The target is an ester cyclase from Actinomycetes.

Target sequence: MTARRIAESPLDLAGRLVRDQFAVIETGDLAGATATVTPDFVNHRSVHEPLSARDRGPDALRETATWLRRAFSDIRFEIHELEVVEDRAVAWVTMHGRHTGPHVVHDSPDGAVTEVFPPTGRAFAARQVHWFRIADGAIAEHDAVRDDLGLARQVGWLPPRPTYVVRMLAARRRERRLARSG

Starting binder sequence: MRELSPEQRERLREMIEFARRLRRSLGDRADTPEFREFFRELIRAFARDVFGDDVSEEEIEEQADFYVRRFFGR

Computed backbone of the complex, before any changes:
């Protein structure tokens, strides 16, 4: 009977799951995704990610993590607050990183490459609010509101300098060629 | 003005389309000295990227004047 007093509270469970989900992205240890999200997990914020990130389940989280880590290094989520009501959790965070690889936008229903932001080398710290639904001890659903304009300004996407625009369009042509051959 | 290869013409077309989308999103701010200068610099950057050391500052300004006039109508 000694173990009953250490059962996870709803807040402790949510905190662990939120940390574990961010850790998949932070570390690239993709094996953690299976235990962290449900088999039918859905991410509502995957609409500009590769099609593979728009599927259900742990593969979606793995693809999001791979996609983010291609663009950004030194990714870290700093959790400021976590609120839990019933089966919902809301986390107020700062996402940190550095723009060291191409950020490839797939803002289309068929997953085609629509924009590419080549690396600028610049660091960012962007405020985000993440919403989660928890079911069966794992994350079943994710949505977020992100300061994407703030991130874009910090890494140098906005205002776009003319020379950077030329680089963006060249990188886009290159990524579209790669997508066709693969 | 220098002739562009078919590939270079497509690159220019993509760049002009980027500028058109930006103009639409700017609304009232599209008719400003700042946006006109941005477009001029965009053409300069393209010319330098495409032609490298083979293009003079005079040729770059000719390209910029030509495309600014066509894009803005003046």
């Amino acid at each position: 009977m000694t173990a009953r007093r250490i059962a996870e509270s709803p807040l402790d469970l949510a905190g662990r799951l939120v940390r574990d989900q961010f850790a998949v992205i932070e570390t690239g240890d993709l094996a953690g995704a299976t235990a962290t999200v449900t088999p039918d997990f859905v991410n509502h914020r995957s609409v500009h990610e590769p099609l593979s990130a728009r599927d259900r389940g742990p593969d979606a989280l793995r693809e999001t993590a791979t996609w983010l880590r291609r663009a950004f290094s030194d990714i870290r989520f700093e959790i400021h607050e976590l609120e839990v009501v019933e089966d919902r959790a809301v986390a107020w965070v700062t996402m940190h990183g550095r723009h060291t690889g191409p950020h490839v936008v797939h803002d289309s229903p068929d997953g085609a490459v629509t924009e590419v932001f080549p690396p600028t080398g610049r660091a960012f710290a962007a405020r985000q609010v993440h919403w989660f639904r928890i079911a069966d001890g794992a994350i079943a659903e994710h949505d977020a509101v992100r300061d994407d304009l703030g991130l874009a300004r910090q890494v140098g996407w906005l205002p776009p300098r003319p020379t950077y625009v030329v680089r963006m369009l060249a990188a886009r042509r290159r990524e579209r060629r790669l997508a066709r051959s693969g | 003005m220098r002739e562009l290869s078919p590939e270079q013409r497509e690159r220019l077309r993509e760049m002009i389309e980027f500028a058109r989308r930006l103009r639409r999103s700017l609304g009232d701010r599209a008719d400003t000295p700042e946006f006109r200068e941005f477009f001029r610099e965009l053409i300069r950057a393209f010319a330098r990227d495409v032609f490298g050391d083979d293009v003079s500052e005079e040729e770059i300004e000719e390209q910029a004047d030509f495309y600014v006039r066509r894009f803005f109508g003046r």

All the structures and binding effects described here were predicted by computation, and none was measured.

## Round 1: R11S

The replacement R11S, in the binder's first helix, was predicted to diminish binding. Arg11 had rested against the target's Arg173, bringing like charges close together. Ser11 removed that repulsion, stayed in contact and formed a hydrogen bond to Arg173, while the binder's Phe18 gained a contact with the target's Pro160. These changes looked favorable, so the contacts did not explain the result. The starting design was retained.

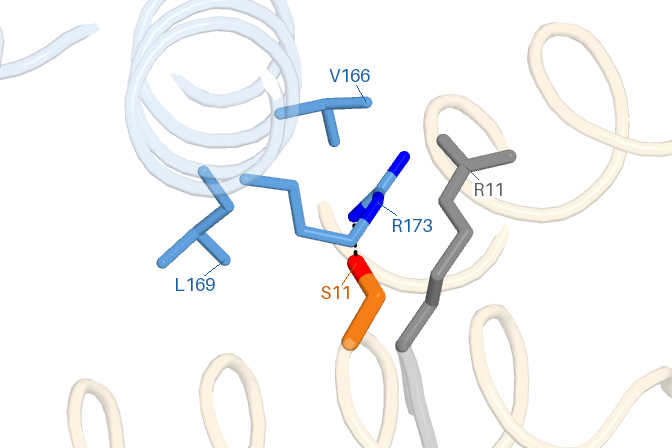
R11S is shown with the target's Val166, Leu169 and Arg173, with the old side chain in gray, the new one in orange and target residues in blue. Dashes in these pictures mark polar contacts in a single prediction; the text follows the consensus of the predictions, so the two can differ.

## Round 2: F18V

With F18V, also in the first helix, the design was expected to be a much weaker binder. Phe18 had lain against the target's Val165. Val18 touched both Val165 and Leu169, but the binder's Ala45 lost its contact with the target's Pro162. A small, branched side chain probably could not fill the space of an aromatic ring, even though it reached an additional neighbor. Phe18 stayed.

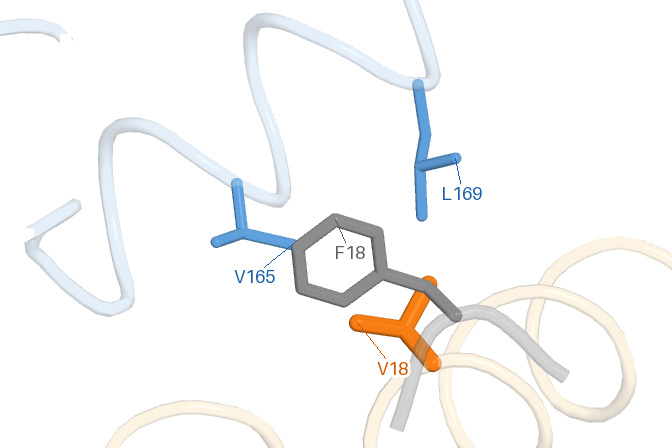
F18V is shown beside the target's Val165 and Leu169.

## Round 3: F38I

F38I, in the binder's second helix, was predicted to diminish binding sharply. Phe38 had covered the target's Pro160 and Pro162, where a loop leads into a helix. With Ile38, the binder could not be placed reliably on the target. Aromatic faces stack well against proline rings, and isoleucine, although hydrophobic, may have lacked the necessary flat surface. The replacement was dropped.

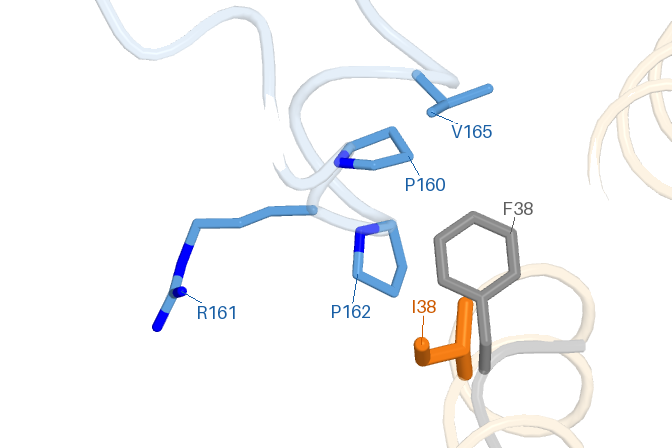
F38I is shown with the target's Pro160, Arg161, Pro162 and Val165.

## Round 4: D49M

A design carrying D49M was predicted to bind far more weakly. Asp49, in the second helix, had touched the target's Val166. Methionine might seem a more natural partner for valine, yet the variant had no dependable binding position. Aspartate's short reach or its charge may have mattered in a way that this contact did not reveal. Asp49 was kept.

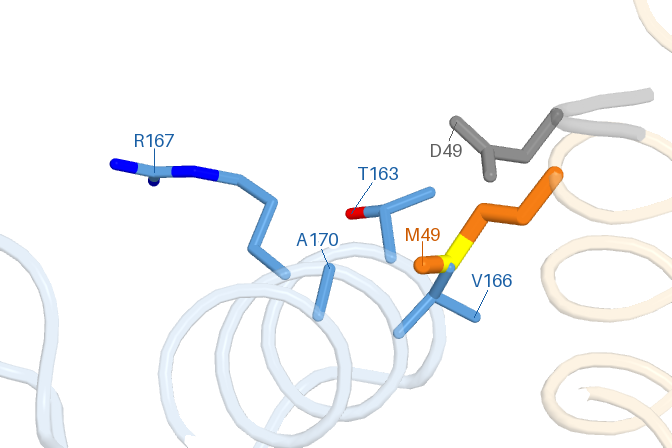
The D49M variant is laid onto the earlier design's pose, near the target's Thr163, Val166, Arg167 and Ala170.

## Round 5: V50I

V50I was predicted to boost binding. Neither Val50 nor Ile50, in the second helix, made lasting contact with the target, so the interface offered no direct explanation. Isoleucine is slightly larger and generally suits a helix better than valine, and it may have steadied the binder's own fold. This became the best design so far, and Ile50 was carried forward.

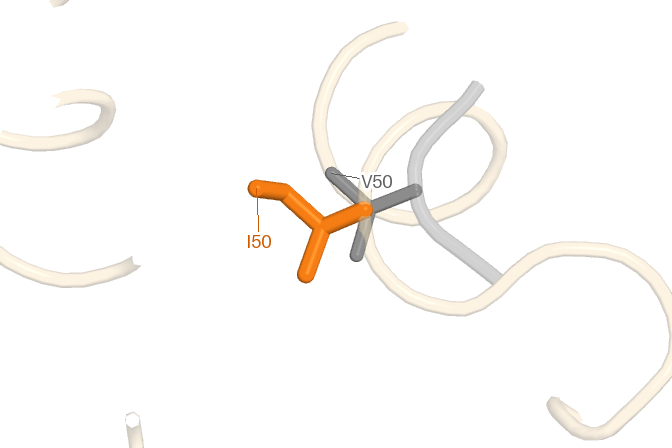
V50I is shown with no target residue close enough to be drawn.

## Round 6: R11Q

Adding R11Q left predicted binding essentially unchanged. Gln11 leaned on the target's Arg173 as Arg11 had, without the neighboring positive charges. Since neither serine nor glutamine had helped, that repulsion was probably a minor cost, and the length shared by arginine and glutamine may have mattered more. The best design so far kept Arg11.

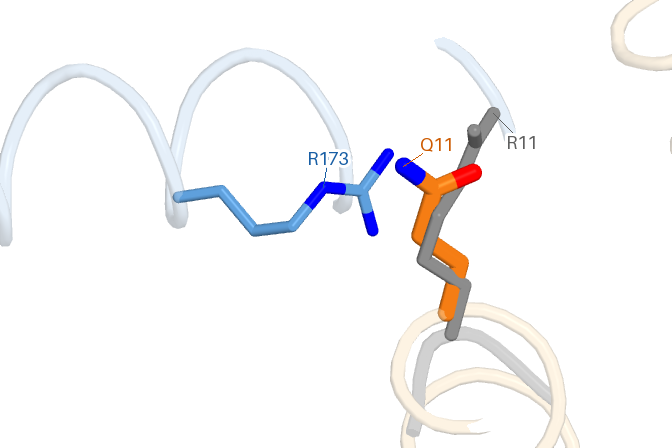
R11Q is shown next to the target's Arg173.

## Round 7: D49E

D49E was expected to make a weaker binder. Glu49 preserved both the negative charge and the contact with the target's Val166, but the binder's Ala45, a helical turn away, no longer touched the target's Pro162. The extra methylene group may have nudged the second helix out of place. Charge alone did not appear sufficient here, and the replacement was set aside.

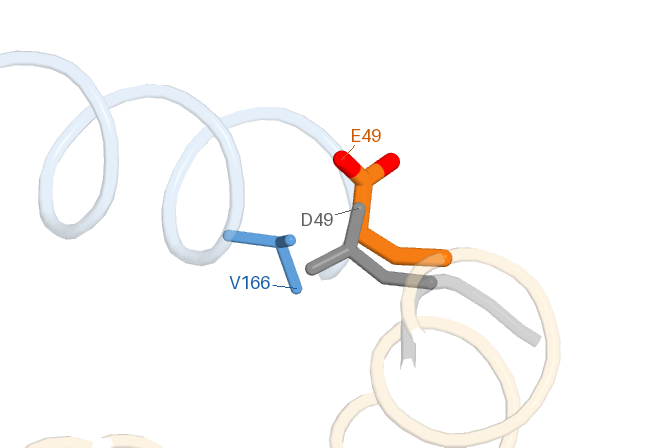
D49E is shown next to the target's Val166.

## Round 8: E41R

Predicted binding fell steeply with E41R. Glu41, in the second helix, had rested on the target's Pro162. The variant adopted a different pose, in which Arg41 lay against the target's Glu81 and formed a salt bridge with it. The original site is rich in arginine, so reversing a negative charge may have made it less welcoming. The new salt bridge came with a different arrangement and was no sign of progress, and Glu41 was retained.

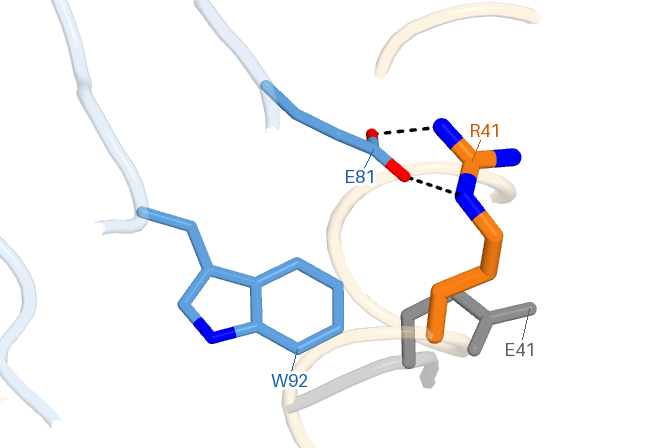
For E41R, the old binder is laid onto the new pose, with the target's Glu81 and Trp92 drawn.

## Round 9: E14K

The E14K variant was predicted to bind much more weakly. Glu14, in the first helix, had lain along the target's Arg173 and formed a salt bridge with it. With Lys14, no trustworthy arrangement of the complex emerged. The likely cause was that an attraction had become a repulsion, in a region that also holds the target's Arg172 and Arg176. The variant was discarded.

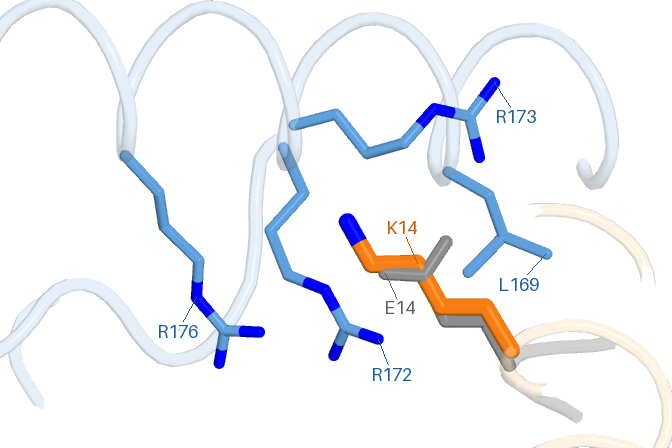
The E14K variant is laid onto the earlier design's pose, beside the target's Leu169, Arg172, Arg173 and Arg176.

## Round 10: L42T

L42T was predicted to diminish binding greatly. From the second helix, Leu42 had nestled against the target's Pro162 and Val165, both nonpolar. Thr42 left the binder's placement uncertain. Threonine is shorter and carries a hydroxyl group, so it probably covered this hydrophobic patch poorly. The best design so far kept its leucine.

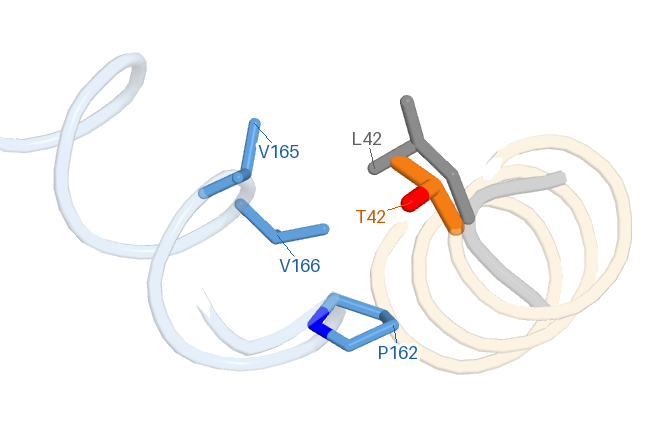
L42T is shown with the target's Pro162, Val165 and Val166.

## Round 11: F38G

F38G gave what was expected to be a far weaker binder. In the best design so far, the ring of Phe38 sat against the target's Pro162. Glycine removed the side chain altogether, and the binder had no well-defined position on the target. Glycine also tends to loosen helices, but the similar outcome with isoleucine pointed to the missing ring as a shared cause. Phe38 remained.

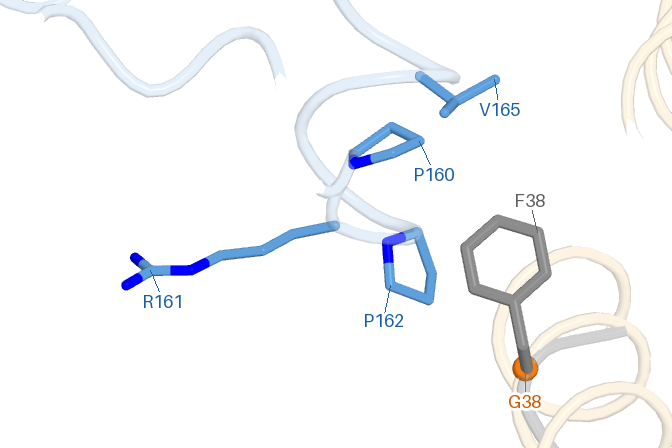
The F38G variant is laid onto the earlier design's pose, near the target's Pro160, Arg161, Pro162 and Val165.

## Round 12: Q8N

Q8N made no appreciable difference to predicted binding. Neither Gln8 nor the shorter Asn8, early in the first helix, consistently touched the target. The binder's Arg11 no longer held its charge close to the target's Arg173, and the absence of any gain again suggested that this repulsion mattered little. The replacement was not carried forward.

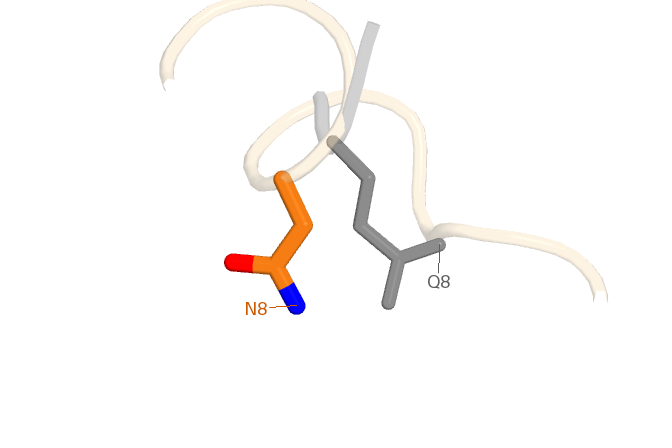
Q8N is shown with no target residue near enough to be drawn.

## Round 13: D49R

With D49R, the design was predicted to bind far more weakly. Asp49 had met the target's Val166, whereas the Arg49 variant could not be positioned with any certainty. Arginine is both much longer and opposite in charge, and either property could have been a liability against this positively charged stretch of the target. Asp49 stayed in place.

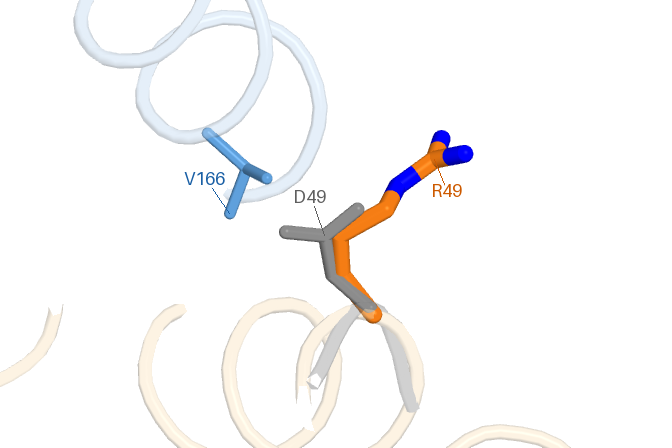
The D49R variant is laid onto the earlier design's pose, beside the target's Val166.

## Round 14: E14R

E14R was predicted to diminish binding severely. It removed the acidic group through which Glu14 had paired with the target's Arg173, and the model gave no reliable complex. Arginine and lysine differ in shape and hydrogen bonding but share a positive charge, so their matching outcomes supported charge reversal as the cause. Glu14 was kept.

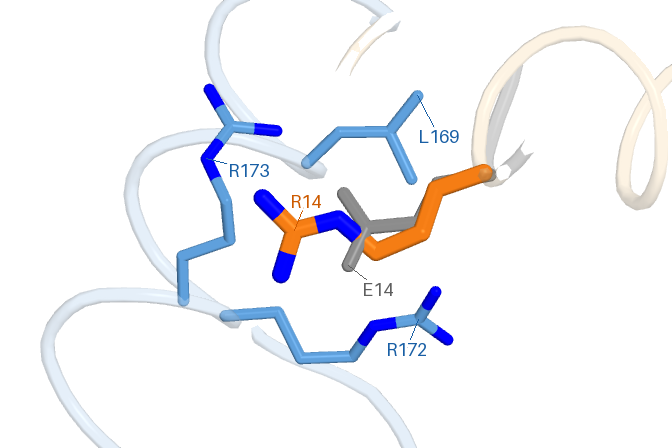
The E14R variant is laid onto the earlier design's pose, with the target's Leu169, Arg172 and Arg173.

## Round 15: L42Q

The L42Q design was expected to be a much weaker binder. Leu42 had bridged the target's Pro162 and Val165, and with Gln42 the binding position became unclear. Glutamine has the reach that threonine lacks, but ends in a polar amide. Together, the two replacements suggested that this position needed hydrophobic character as well as size. Leu42 was retained.

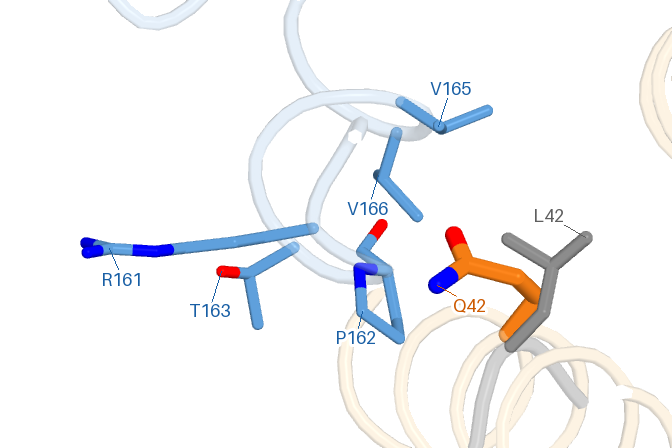
The L42Q variant is laid onto the earlier design's pose, near the target's Arg161, Pro162, Thr163, Val165 and Val166.

## Round 16: D49N

D49N was predicted to cause a large drop in binding. Asn49 touched the target's Val166 just as Asp49 had, so the contacts did not account for the loss. Asparagine is nearly the same size as aspartate but neutral, which implicated the negative charge, perhaps acting at a distance on the target's arginines. That reading fitted the other variants: glutamate kept the charge and did the least predicted harm, while methionine and arginine gave it up. Asp49 was again preserved.

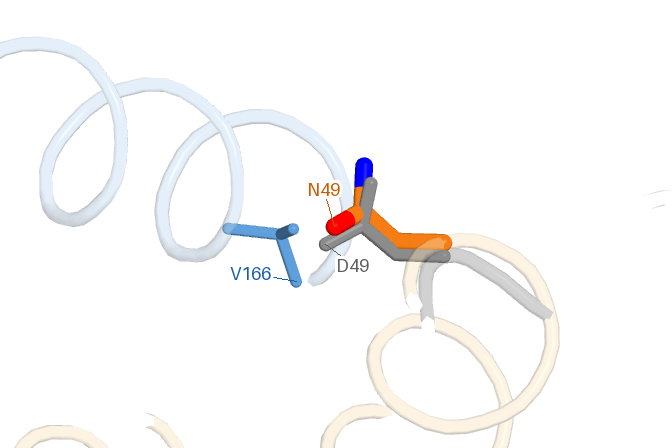
D49N is shown beside the target's Val166.

## Round 17: F38R

Introducing F38R was predicted to make the design bind much more weakly. The contact between Phe38 and the target's Pro162 gave way to a different pose, with Arg38 lying against the target's Trp92. A flexible, charged side chain was presumably a poor substitute for an aromatic ring over proline, and the new contact did not compensate. The replacement was rejected.

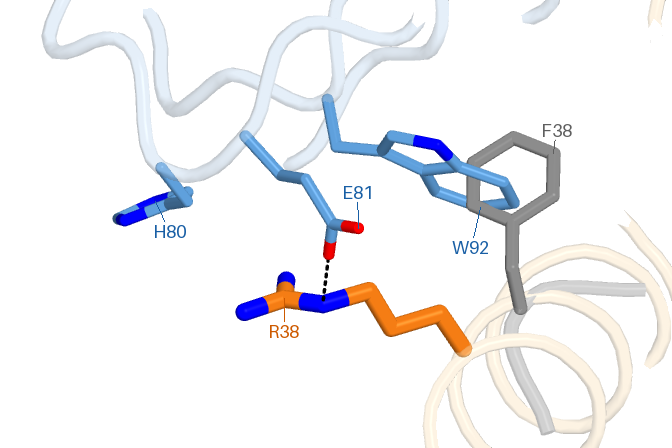
For F38R, the old binder is laid onto the new pose, with the target's His80, Glu81 and Trp92 drawn.

## Round 18: F38W

The F38W design was predicted to bind more tightly. Trp38 kept the contact that Phe38 had made with the target's Pro162 and added a hydrogen bond to the backbone of Pro160. Elsewhere, the binder's Glu7 gained a salt bridge with the target's Arg173, while its Ala45 lost touch with Pro162. Tryptophan probably suited the site because it offers both the aromatic face missing from isoleucine, glycine and arginine and a ring NH that can donate a hydrogen bond. This became the best design so far.

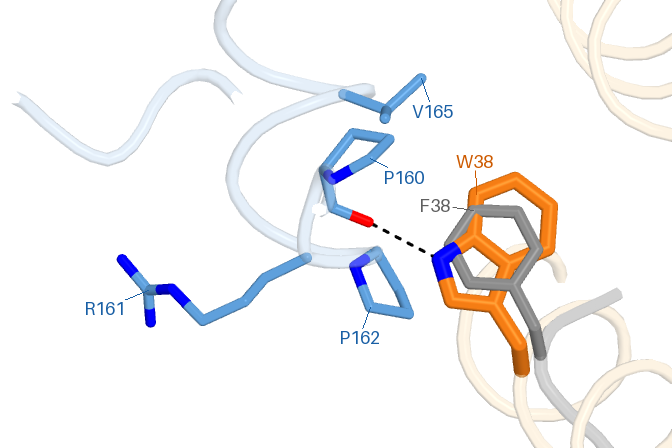
F38W is shown with the target's Pro160, Arg161, Pro162 and Val165.

## What the predictions favor

The best design overall carried V50I/F38W. It was predicted to bind far more tightly than the starting design, and its interface was modelled with confidence.

Final binder sequence: MRELSPEQRERLREMIEFARRLRRSLGDRADTPEFREWFRELIRAFARDIFGDDVSEEEIEEQADFYVRRFFGR

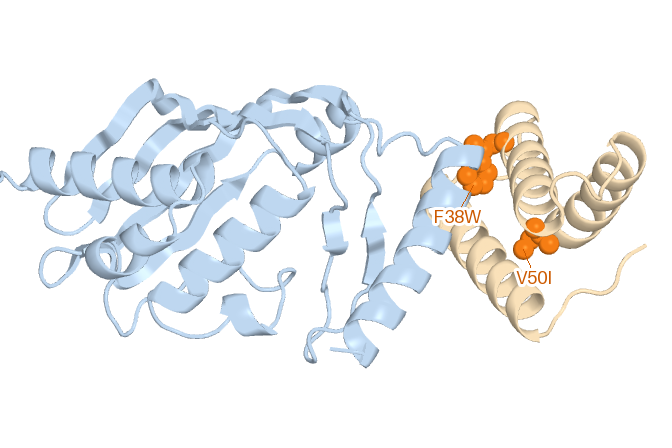
The whole final complex is shown with the target in pale blue, the binder in pale orange and the side chains changed by V50I/F38W as orange spheres.

The predictions favored a binder that covered the target's nonpolar surface from Pro160 to Leu169 with large hydrophobic side chains. Binder position 38 called for an aromatic ring against Pro162, preferably tryptophan, which also hydrogen bonded to the backbone of Pro160. Leu42 over Pro162 and Val165 was preferred to polar residues, and Phe18 over Val165 to the smaller valine. The binder's Met15 against Leu169 and Ala45 against Thr163 completed this surface, though neither was varied. Just outside the interface, isoleucine was favored over valine at binder position 50.

Around this patch, the predictions favored acidic side chains. The binder's Glu14 paired with the target's Arg173, as did Glu7 and Glu10 in the final model. Glutamate was preferred to arginine at binder position 41, and the short, negative aspartate outperformed every alternative tried at position 49, even though both faced nonpolar residues. The binder's Arg21 formed a salt bridge with the target's Glu115 despite lying near Arg172, but its contribution went untested, and removing the charge of Arg11 brought no predicted benefit.

The changes to avoid, according to these predictions, were positive charges at binder positions 14, 41 and 49, neutral or longer side chains at 49, a shortening to serine at 11, polar residues at 42, and the loss of the aromatic ring at 18 or 38.